The starting design was a nanobody (VHH) modelled against a bacterial DUF4242 domain-containing protein.

Target sequence: MPKFLTFHCEPEKTWEKLEEAYKQLAKETTAVWIRTYYQREKGRRICEWDAPSEESIIVIFKRMCITWEEILSVEEILPMRWR

Starting nanobody: QVQLQESGGGLEQPGGSLRLSCATSGVLDDNLFVGWYRQAPGKQRELVATFLSRRIIVYADFVEGRFTISRDNAKNTVYLQMNGLRPEDTAVYYCHAYKKEEGSSRYDQYWGQGTQVTVSS

The predicted pose of the binder on its target:
Amino acid sequence: MPKFLTFHCEPEKTWEKLEEAYKQLAKETTAVWIRTYYQREKGRRICEWDAPSEESIIVIFKRMCITWEEILSVEEILPMRWR
Amino acid sequence: QVQLQESGGGLEQPGGSLRLSCATSGVLDDNLFVGWYRQAPGKQRELVATFLSRRIIVYADFVEGRFTISRDNAKNTVYLQMNGLRPEDTAVYYCHAYKKEEGSSRYDQYWGQGTQVTVSS
Repeated sequence: MPKFLTFHCEPEKTWEKLEEAYKQLAKETTAVWIRTYYQREKGRRICEWDAPSEESIIVIFKRMCITWEEILSVEEILPMRWR
Repeated sequence: QVQLQESGGGLEQPGGSLRLSCATSGVLDDNLFVGWYRQAPGKQRELVATFLSRRIIVYADFVEGRFTISRDNAKNTVYLQMNGLRPEDTAVYYCHAYKKEEGSSRYDQYWGQGTQVTVSS
């Protein structure tokens, strides 16, 4: 399954709004949210997805009124390969 | 920069119709995706309808087949035809656009100023 990183800057969103969004994201089955790295003080997030396409992620963002700045198709390189 | 100008809002009776327009300063092509959101007083902004691509359209569940999004590329305009209006459709309706630059992973987003739709009870 292709892997994507999505980049967000939403400094105005409270943790309560984000937590509500995360509860819904965790239920998605077509585009699977893996984890998020959150820089709380600036409202910046990097989200990791396993998804069939960029569009499958975008539909979720639009339904949930999540804005994004960038979406990258990526591959994962893990140090465990050499340990 | 893309500028968005909404029009077509107003007061209507339940069961009535309105057609909202969103004129864009940008070319409606494969890189500009326009949609409609709404926000009622005291409520969170919510998606109404949007293009995700040239061929893919998404509607919110509450639309229930009453609204249709369309576009006229020659006029750089996106429409929301609203039929079967209900008092709960009362809100400010916002046009929103995503633009992805060719060959880029980045998106720019633009909002219009909003147009008021009021459905009397």

Residues are numbered sequentially along each chain, not by an antibody scheme. All structures and binding changes here came from a computational model assessing predicted interfaces, and none was measured.

The binder's CDR3 ran alongside a target strand, with backbone hydrogen bonds from Ser105 to target Ile71 and from Tyr107 to target Glu69. Binder Lys100 and Arg106 formed salt bridges with target Glu54 and Glu70, respectively. In CDR2, Thr50, Leu52 and Val58 covered a helical patch around target Val59 and Lys62. From the framework, Tyr37 met target Cys65, Gln44 met target Lys17, and Leu47 lay against target Lys62 and Arg63.

Each variant was made from, and compared with, the best design so far, called the template.

## Variant 1: Ser105Leu

For Ser105Leu, the predicted call was worse. In CDR3, the serine had hydrogen-bonded to target Glu70 and touched target Leu72. The variant could not be placed reliably. Leucine lacks a hydroxyl and needs more room, and either could have disturbed the strand pairing.

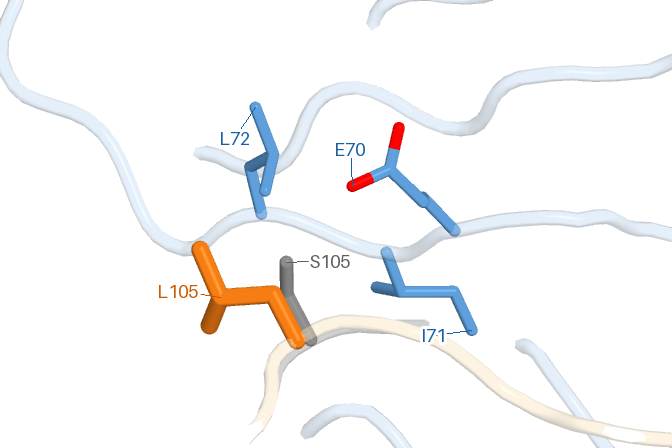
Ser105Leu, with the old side chain in gray, the new one in orange, and target Glu70, Ile71 and Leu72 in blue. Here and below, any dashes link polar atoms that lie close in one sampled model; only those that persist from model to model count as bonds in the text.

## Variant 2: Ser105Tyr

Ser105Tyr was a predicted loss for binding, again without a dependable pose. Tyrosine has a hydroxyl but holds it far from the backbone, so it probably could not reproduce serine's short reach to target Glu70.

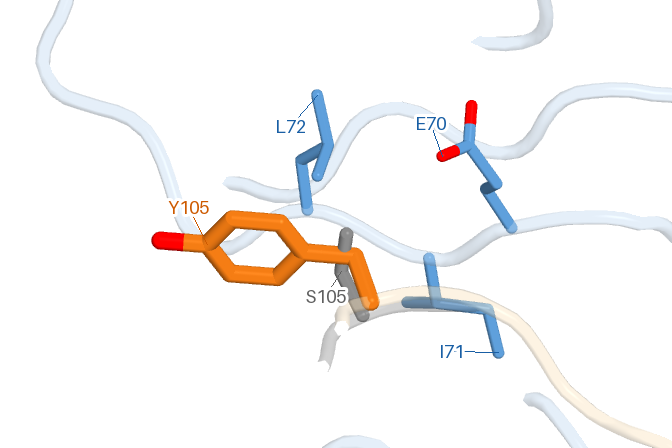
Ser105Tyr beside target Glu70, Ile71 and Leu72.

## Variant 3: Leu52Phe

Leu52Phe was a probable impairment on the target, as modelled. This CDR2 leucine had rested against target Val59 and Lys62. Phenylalanine is also hydrophobic, though larger and flatter. The model settled on no convincing arrangement, leaving the cause unclear.

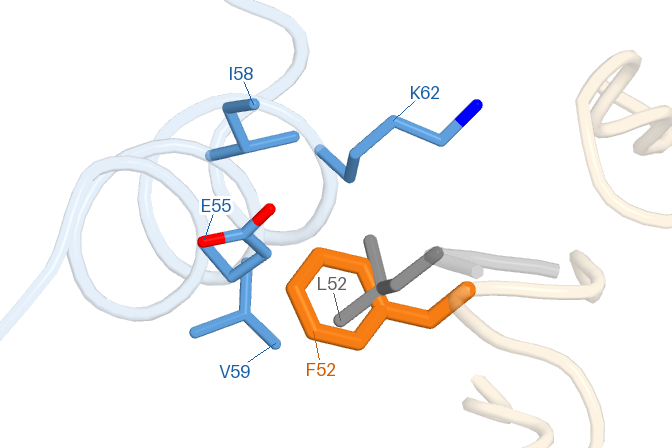
Leu52Phe near target Glu55, Ile58, Val59 and Lys62.

## Variant 4: Ser105Phe

The computed call on Ser105Phe was worse, and its placement was uncertain. The hydroxyl that had bonded to target Glu70 was gone. With leucine, tyrosine and phenylalanine all behind serine, this strand-side position appeared to suit a small polar residue.

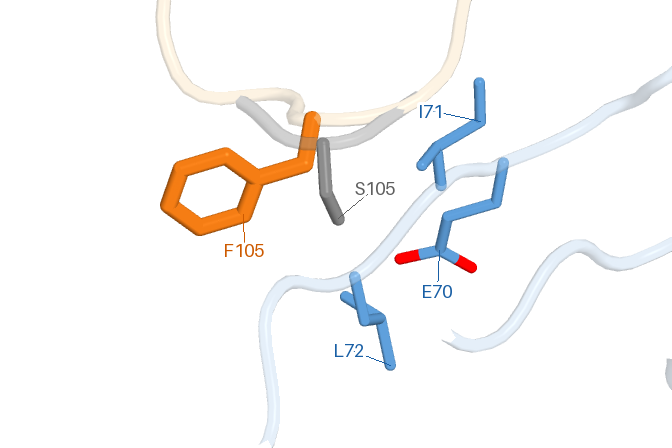
Ser105Phe laid onto the template's pose, with target Glu70, Ile71 and Leu72.

## Variant 5: Thr50Gln + Val58Lys

Thr50Gln + Val58Lys was an expected loss for binding. In CDR2, Thr50 had hydrogen-bonded to target Lys62, and Val58 had touched target Val59. No reliable pose emerged. Glutamine might have been too long, or lysine unwelcome near the positive target Lys62 and Arg63, but the two effects could not be separated.

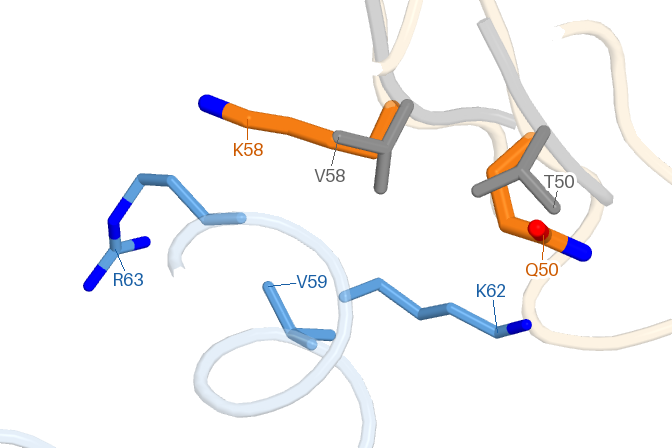
Thr50Gln + Val58Lys near target Val59, Lys62 and Arg63.

## Variant 6: Leu52Tyr + Tyr98Gly

Against the target, Leu52Tyr + Tyr98Gly was predicted to be a severe impairment. Both original side chains, one from CDR2 and one from CDR3, had lain against target Lys62. Enlarging one and removing the other may have disrupted the lysine's surroundings, although the uncertain pose singled out neither mutation.

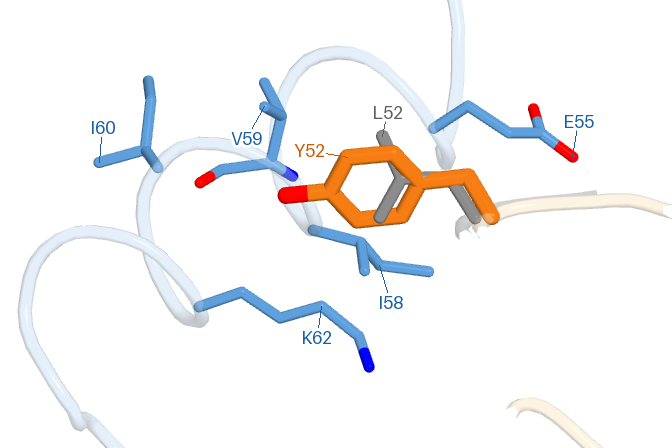
Leu52Tyr laid onto the template's pose, with target Glu55, Ile58, Val59, Ile60 and Lys62.

## Variant 7: Tyr98Ser

For Tyr98Ser, the predicted call was better. Tyrosine had only leaned against target Lys62, whereas serine hydrogen-bonded to it and touched target Trp68. A short polar partner seemed to suit the lysine's charged tip, even though binder Thr50 lost its own bond to Lys62 and Ser105 lost contact with target Leu72. This variant became the template.

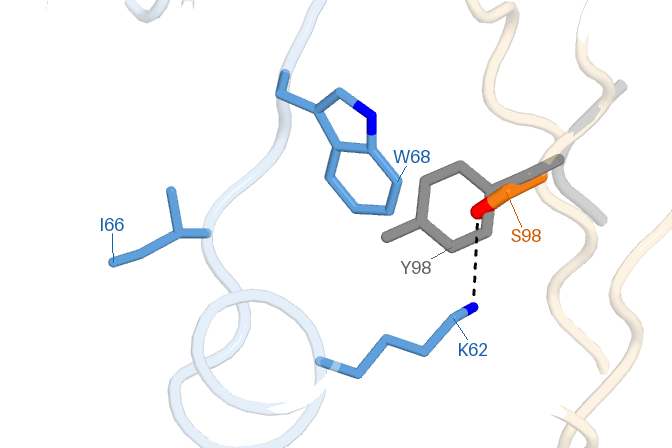
Tyr98Ser with target Lys62, Ile66 and Trp68.

## Variant 8: Leu52Phe

On the Ser98 template, Leu52Phe was a modelled loss for binding. The ring kept leucine's contact with target Val59 and reached target Glu55 and Ile58, but left Lys62. Touching more residues did not necessarily mean a better fit.

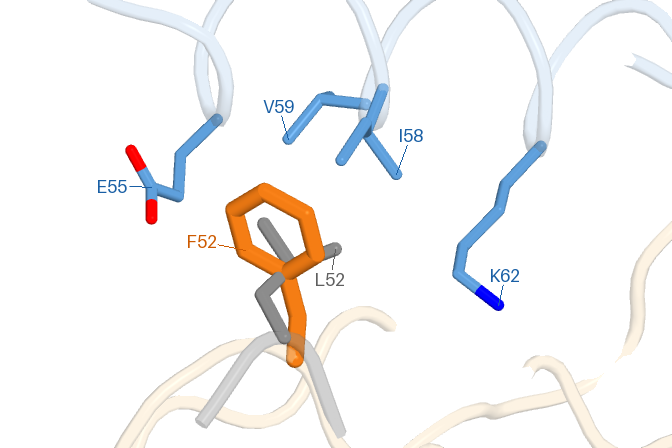
Leu52Phe among target Glu55, Ile58, Val59 and Lys62.

## Variant 9: Tyr107Ala

Tyr107Ala registered in the model as a major impairment. This CDR3 tyrosine had hydrogen-bonded to target Glu54 and nestled against target Ile58, Trp68 and Ile71, linking helix, loop and strand. Alanine offers neither ring nor hydroxyl, and the variant had no trustworthy pose, suggesting that the side chain served as an anchor.

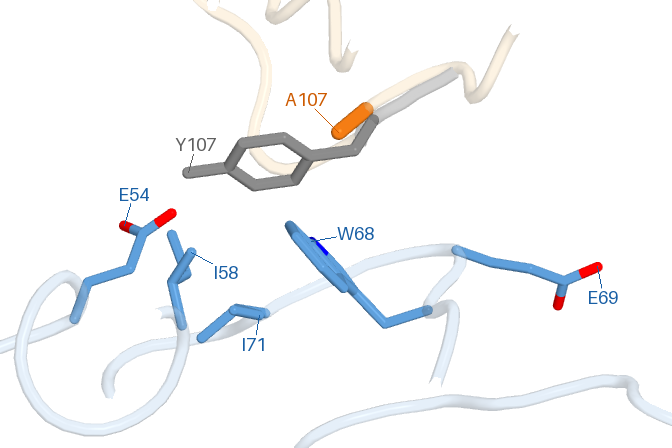
Tyr107Ala with target Glu54, Ile58, Trp68, Glu69 and Ile71.

## Variant 10: Gln109His

The computed call on Gln109His was better. The CDR3 glutamine had touched target Trp68 and hydrogen-bonded to its backbone. Histidine kept both interactions and added contact with target Thr67, while binder Thr50 regained its bond to target Lys62. A polar ring plausibly covered more of the loop without sacrificing hydrogen bonding. The mutation joined Ser98 in the template.

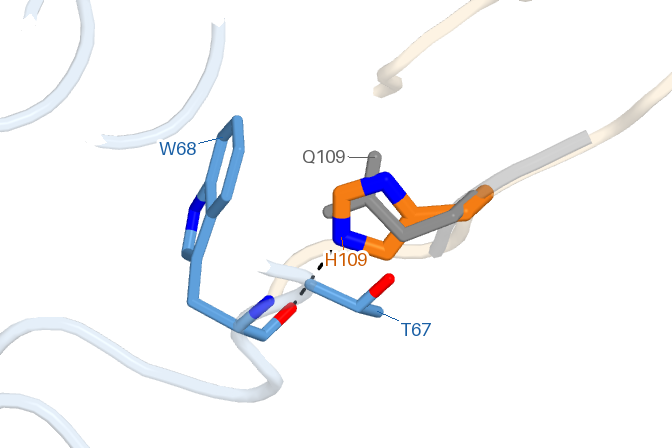
Gln109His beside target Thr67 and Trp68.

## Variant 11: Asp108Glu

Asp108Glu was predicted to be binding-neutral. Although it sat between two CDR3 contact residues, neither acid engaged the target consistently. The template kept aspartate.

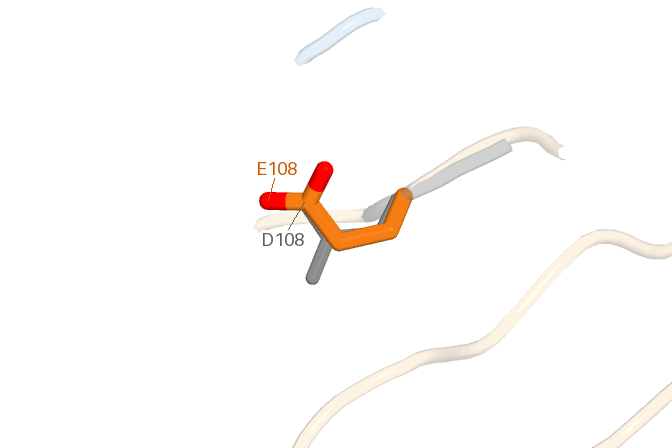
Asp108Glu, with no target residue close enough to be drawn.

## Variant 12: Ile56Arg + Ser98Asp

Ile56Arg + Ser98Asp was a probable improvement on the target, as modelled. In CDR2, Ile56 had made no lasting contact, but arginine reached target Glu55 and formed a salt bridge. Asp98 replaced serine's hydrogen bond to target Lys62 with another salt bridge, while still touching target Trp68. Both mutations complemented charges on the helix, though their separate contributions were unknown. Both entered the template.

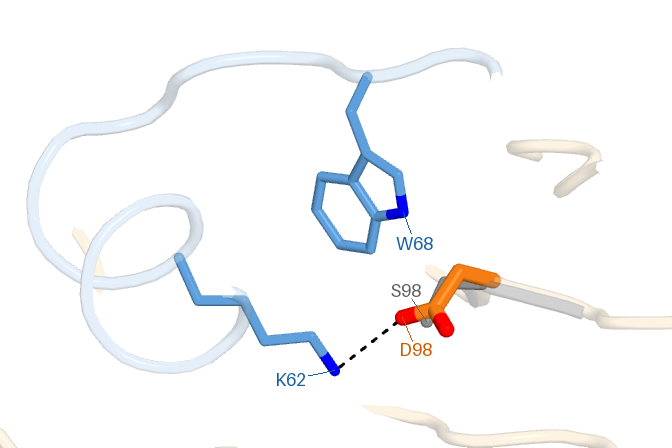
Ser98Asp with target Lys62 and Trp68.

## Variant 13: Tyr107Leu

For Tyr107Leu, the predicted call was much worse, and the complex could not be modelled with confidence. Leucine is hydrophobic, but it cannot hydrogen-bond to target Glu54 or present a flat ring to target Ile58, Trp68 and Ile71. Together with the alanine result, this suggested that hydrophobicity alone was insufficient.

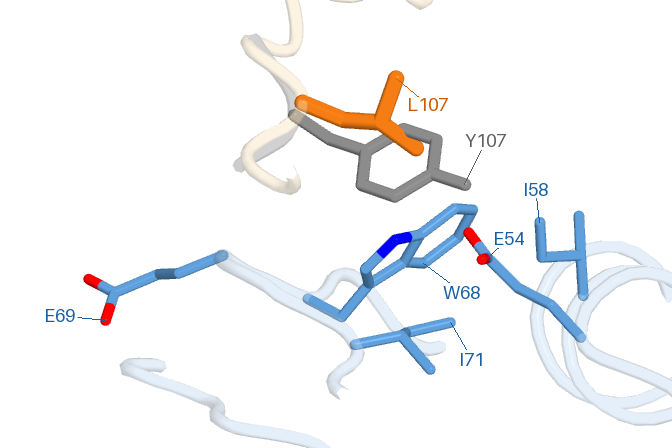
Tyr107Leu with target Glu54, Ile58, Trp68, Glu69 and Ile71.

## Variant 14: Val58Leu + Glu101Leu

Val58Leu + Glu101Leu was computed to be roughly binding-neutral. Leu58 touched target Val59 as valine had, and CDR3 position 101 had no stable target contact before or after. Elsewhere, binder Gln44 gained a hydrogen bond to target Glu20, while the backbone of binder Phe51 lost one to target Lys62. Neither mutation was kept.

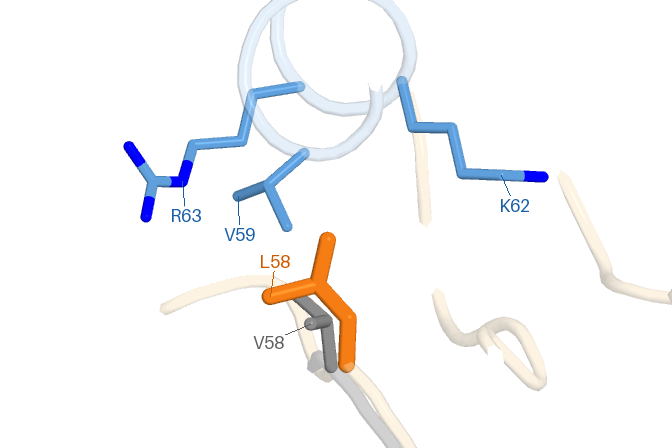
Val58Leu near target Val59, Lys62 and Arg63.

## Variant 15: Leu52Phe

With Arg56, Asp98 and His109 present, Leu52Phe was a probable wash in the model. Phenylalanine retained contact with target Val59 and Lys62 but not Glu55. Binder Arg56 also lost its salt bridge to Glu55, and Thr50 its hydrogen bond to Lys62. These losses did not explain the even result. The mutation's cost seemed to depend on its background, and leucine stayed.

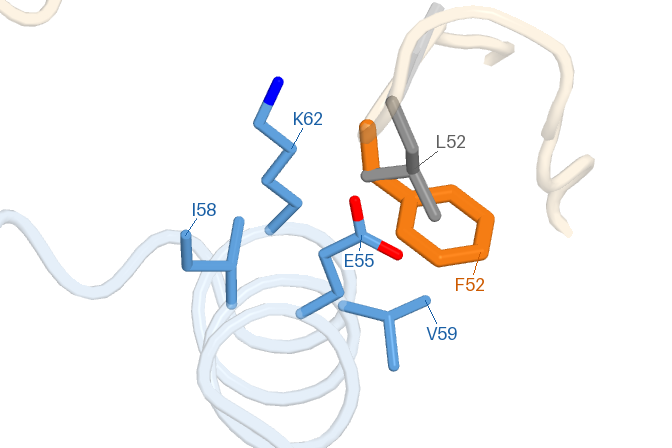
Leu52Phe alongside target Glu55, Ile58, Val59 and Lys62.

## Variant 16: Val58Leu

The predicted call on Val58Leu alone was no real difference. Either hydrophobic side chain met target Val59, although binder Leu52 lost contact with target Glu55. The extra carbon apparently added nothing useful, and valine remained.

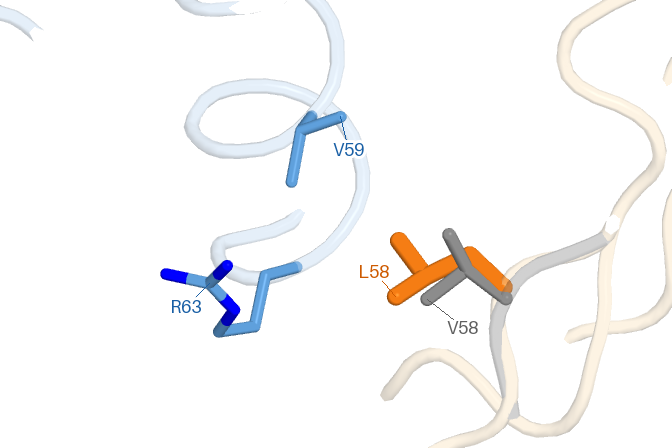
Val58Leu near target Val59 and Arg63.

## Variant 17: Asp98Gly

Asp98Gly was a large predicted loss for binding. Glycine gave up both the salt bridge to target Lys62 and the contact with target Trp68, and may also have loosened CDR3. Serine's earlier advantage over tyrosine therefore probably came from its interactions as well as its small size. Aspartate was retained.

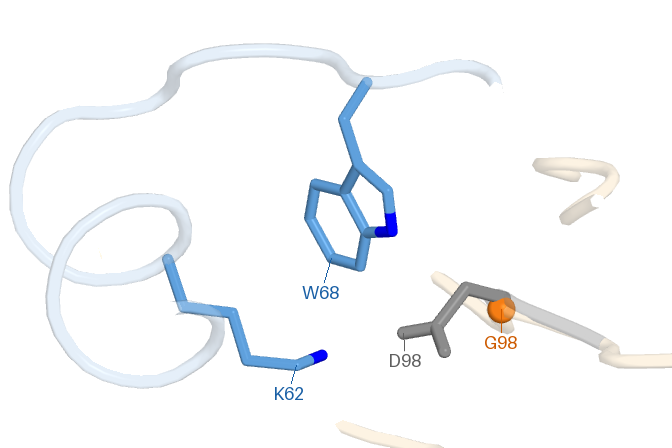
Asp98Gly with target Lys62 and Trp68.

## The final design

The best design was variant 12, carrying Ile56Arg + Tyr98Asp + Gln109His relative to the start. Its interface was modelled with confidence, and its predicted binding was far better than that of the starting nanobody.

Final sequence: QVQLQESGGGLEQPGGSLRLSCATSGVLDDNLFVGWYRQAPGKQRELVATFLSRRRIVYADFVEGRFTISRDNAKNTVYLQMNGLRPEDTAVYYCHADKKEEGSSRYDHYWGQGTQVTVSS

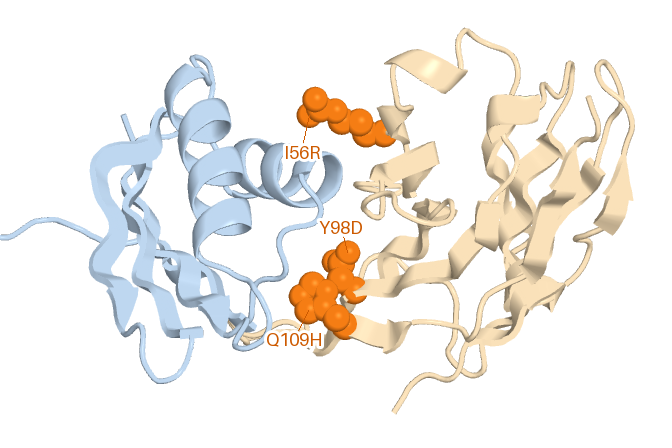
The final complex, with the target in pale blue, the binder in pale orange, and side chains that differ from the start as orange spheres.

## What this target wants from a binder

The predictions favored a CDR3 paired with the target strand and anchored by Tyr107, whose ring met target Ile58, Trp68 and Ile71 while its hydroxyl reached Glu54. They also favored a small polar Ser105 beside target Glu70, and a histidine at 109 that covered target Thr67 and Trp68 while keeping the hydrogen bond.

Along the helix, they favored a short polar or acidic residue at binder position 98, facing target Lys62. The best combination paired Asp98 with Arg56, opposite target Glu55. Medium-sized hydrophobic residues suited target Val59: leucine at binder position 52, and valine or leucine at 58. The salt bridges from binder Lys100 and Arg106 to target Glu54 and Glu70 were present at both start and finish, but were never tested by mutation.

The predictions argued against bulky residues at 105, alanine or leucine at 107, glycine at 98, and the combination of Gln50 with Lys58. Aromatic rings at 52 were at best neutral, and the changes tried at the noncontacting positions 101 and 108 brought no evident benefit.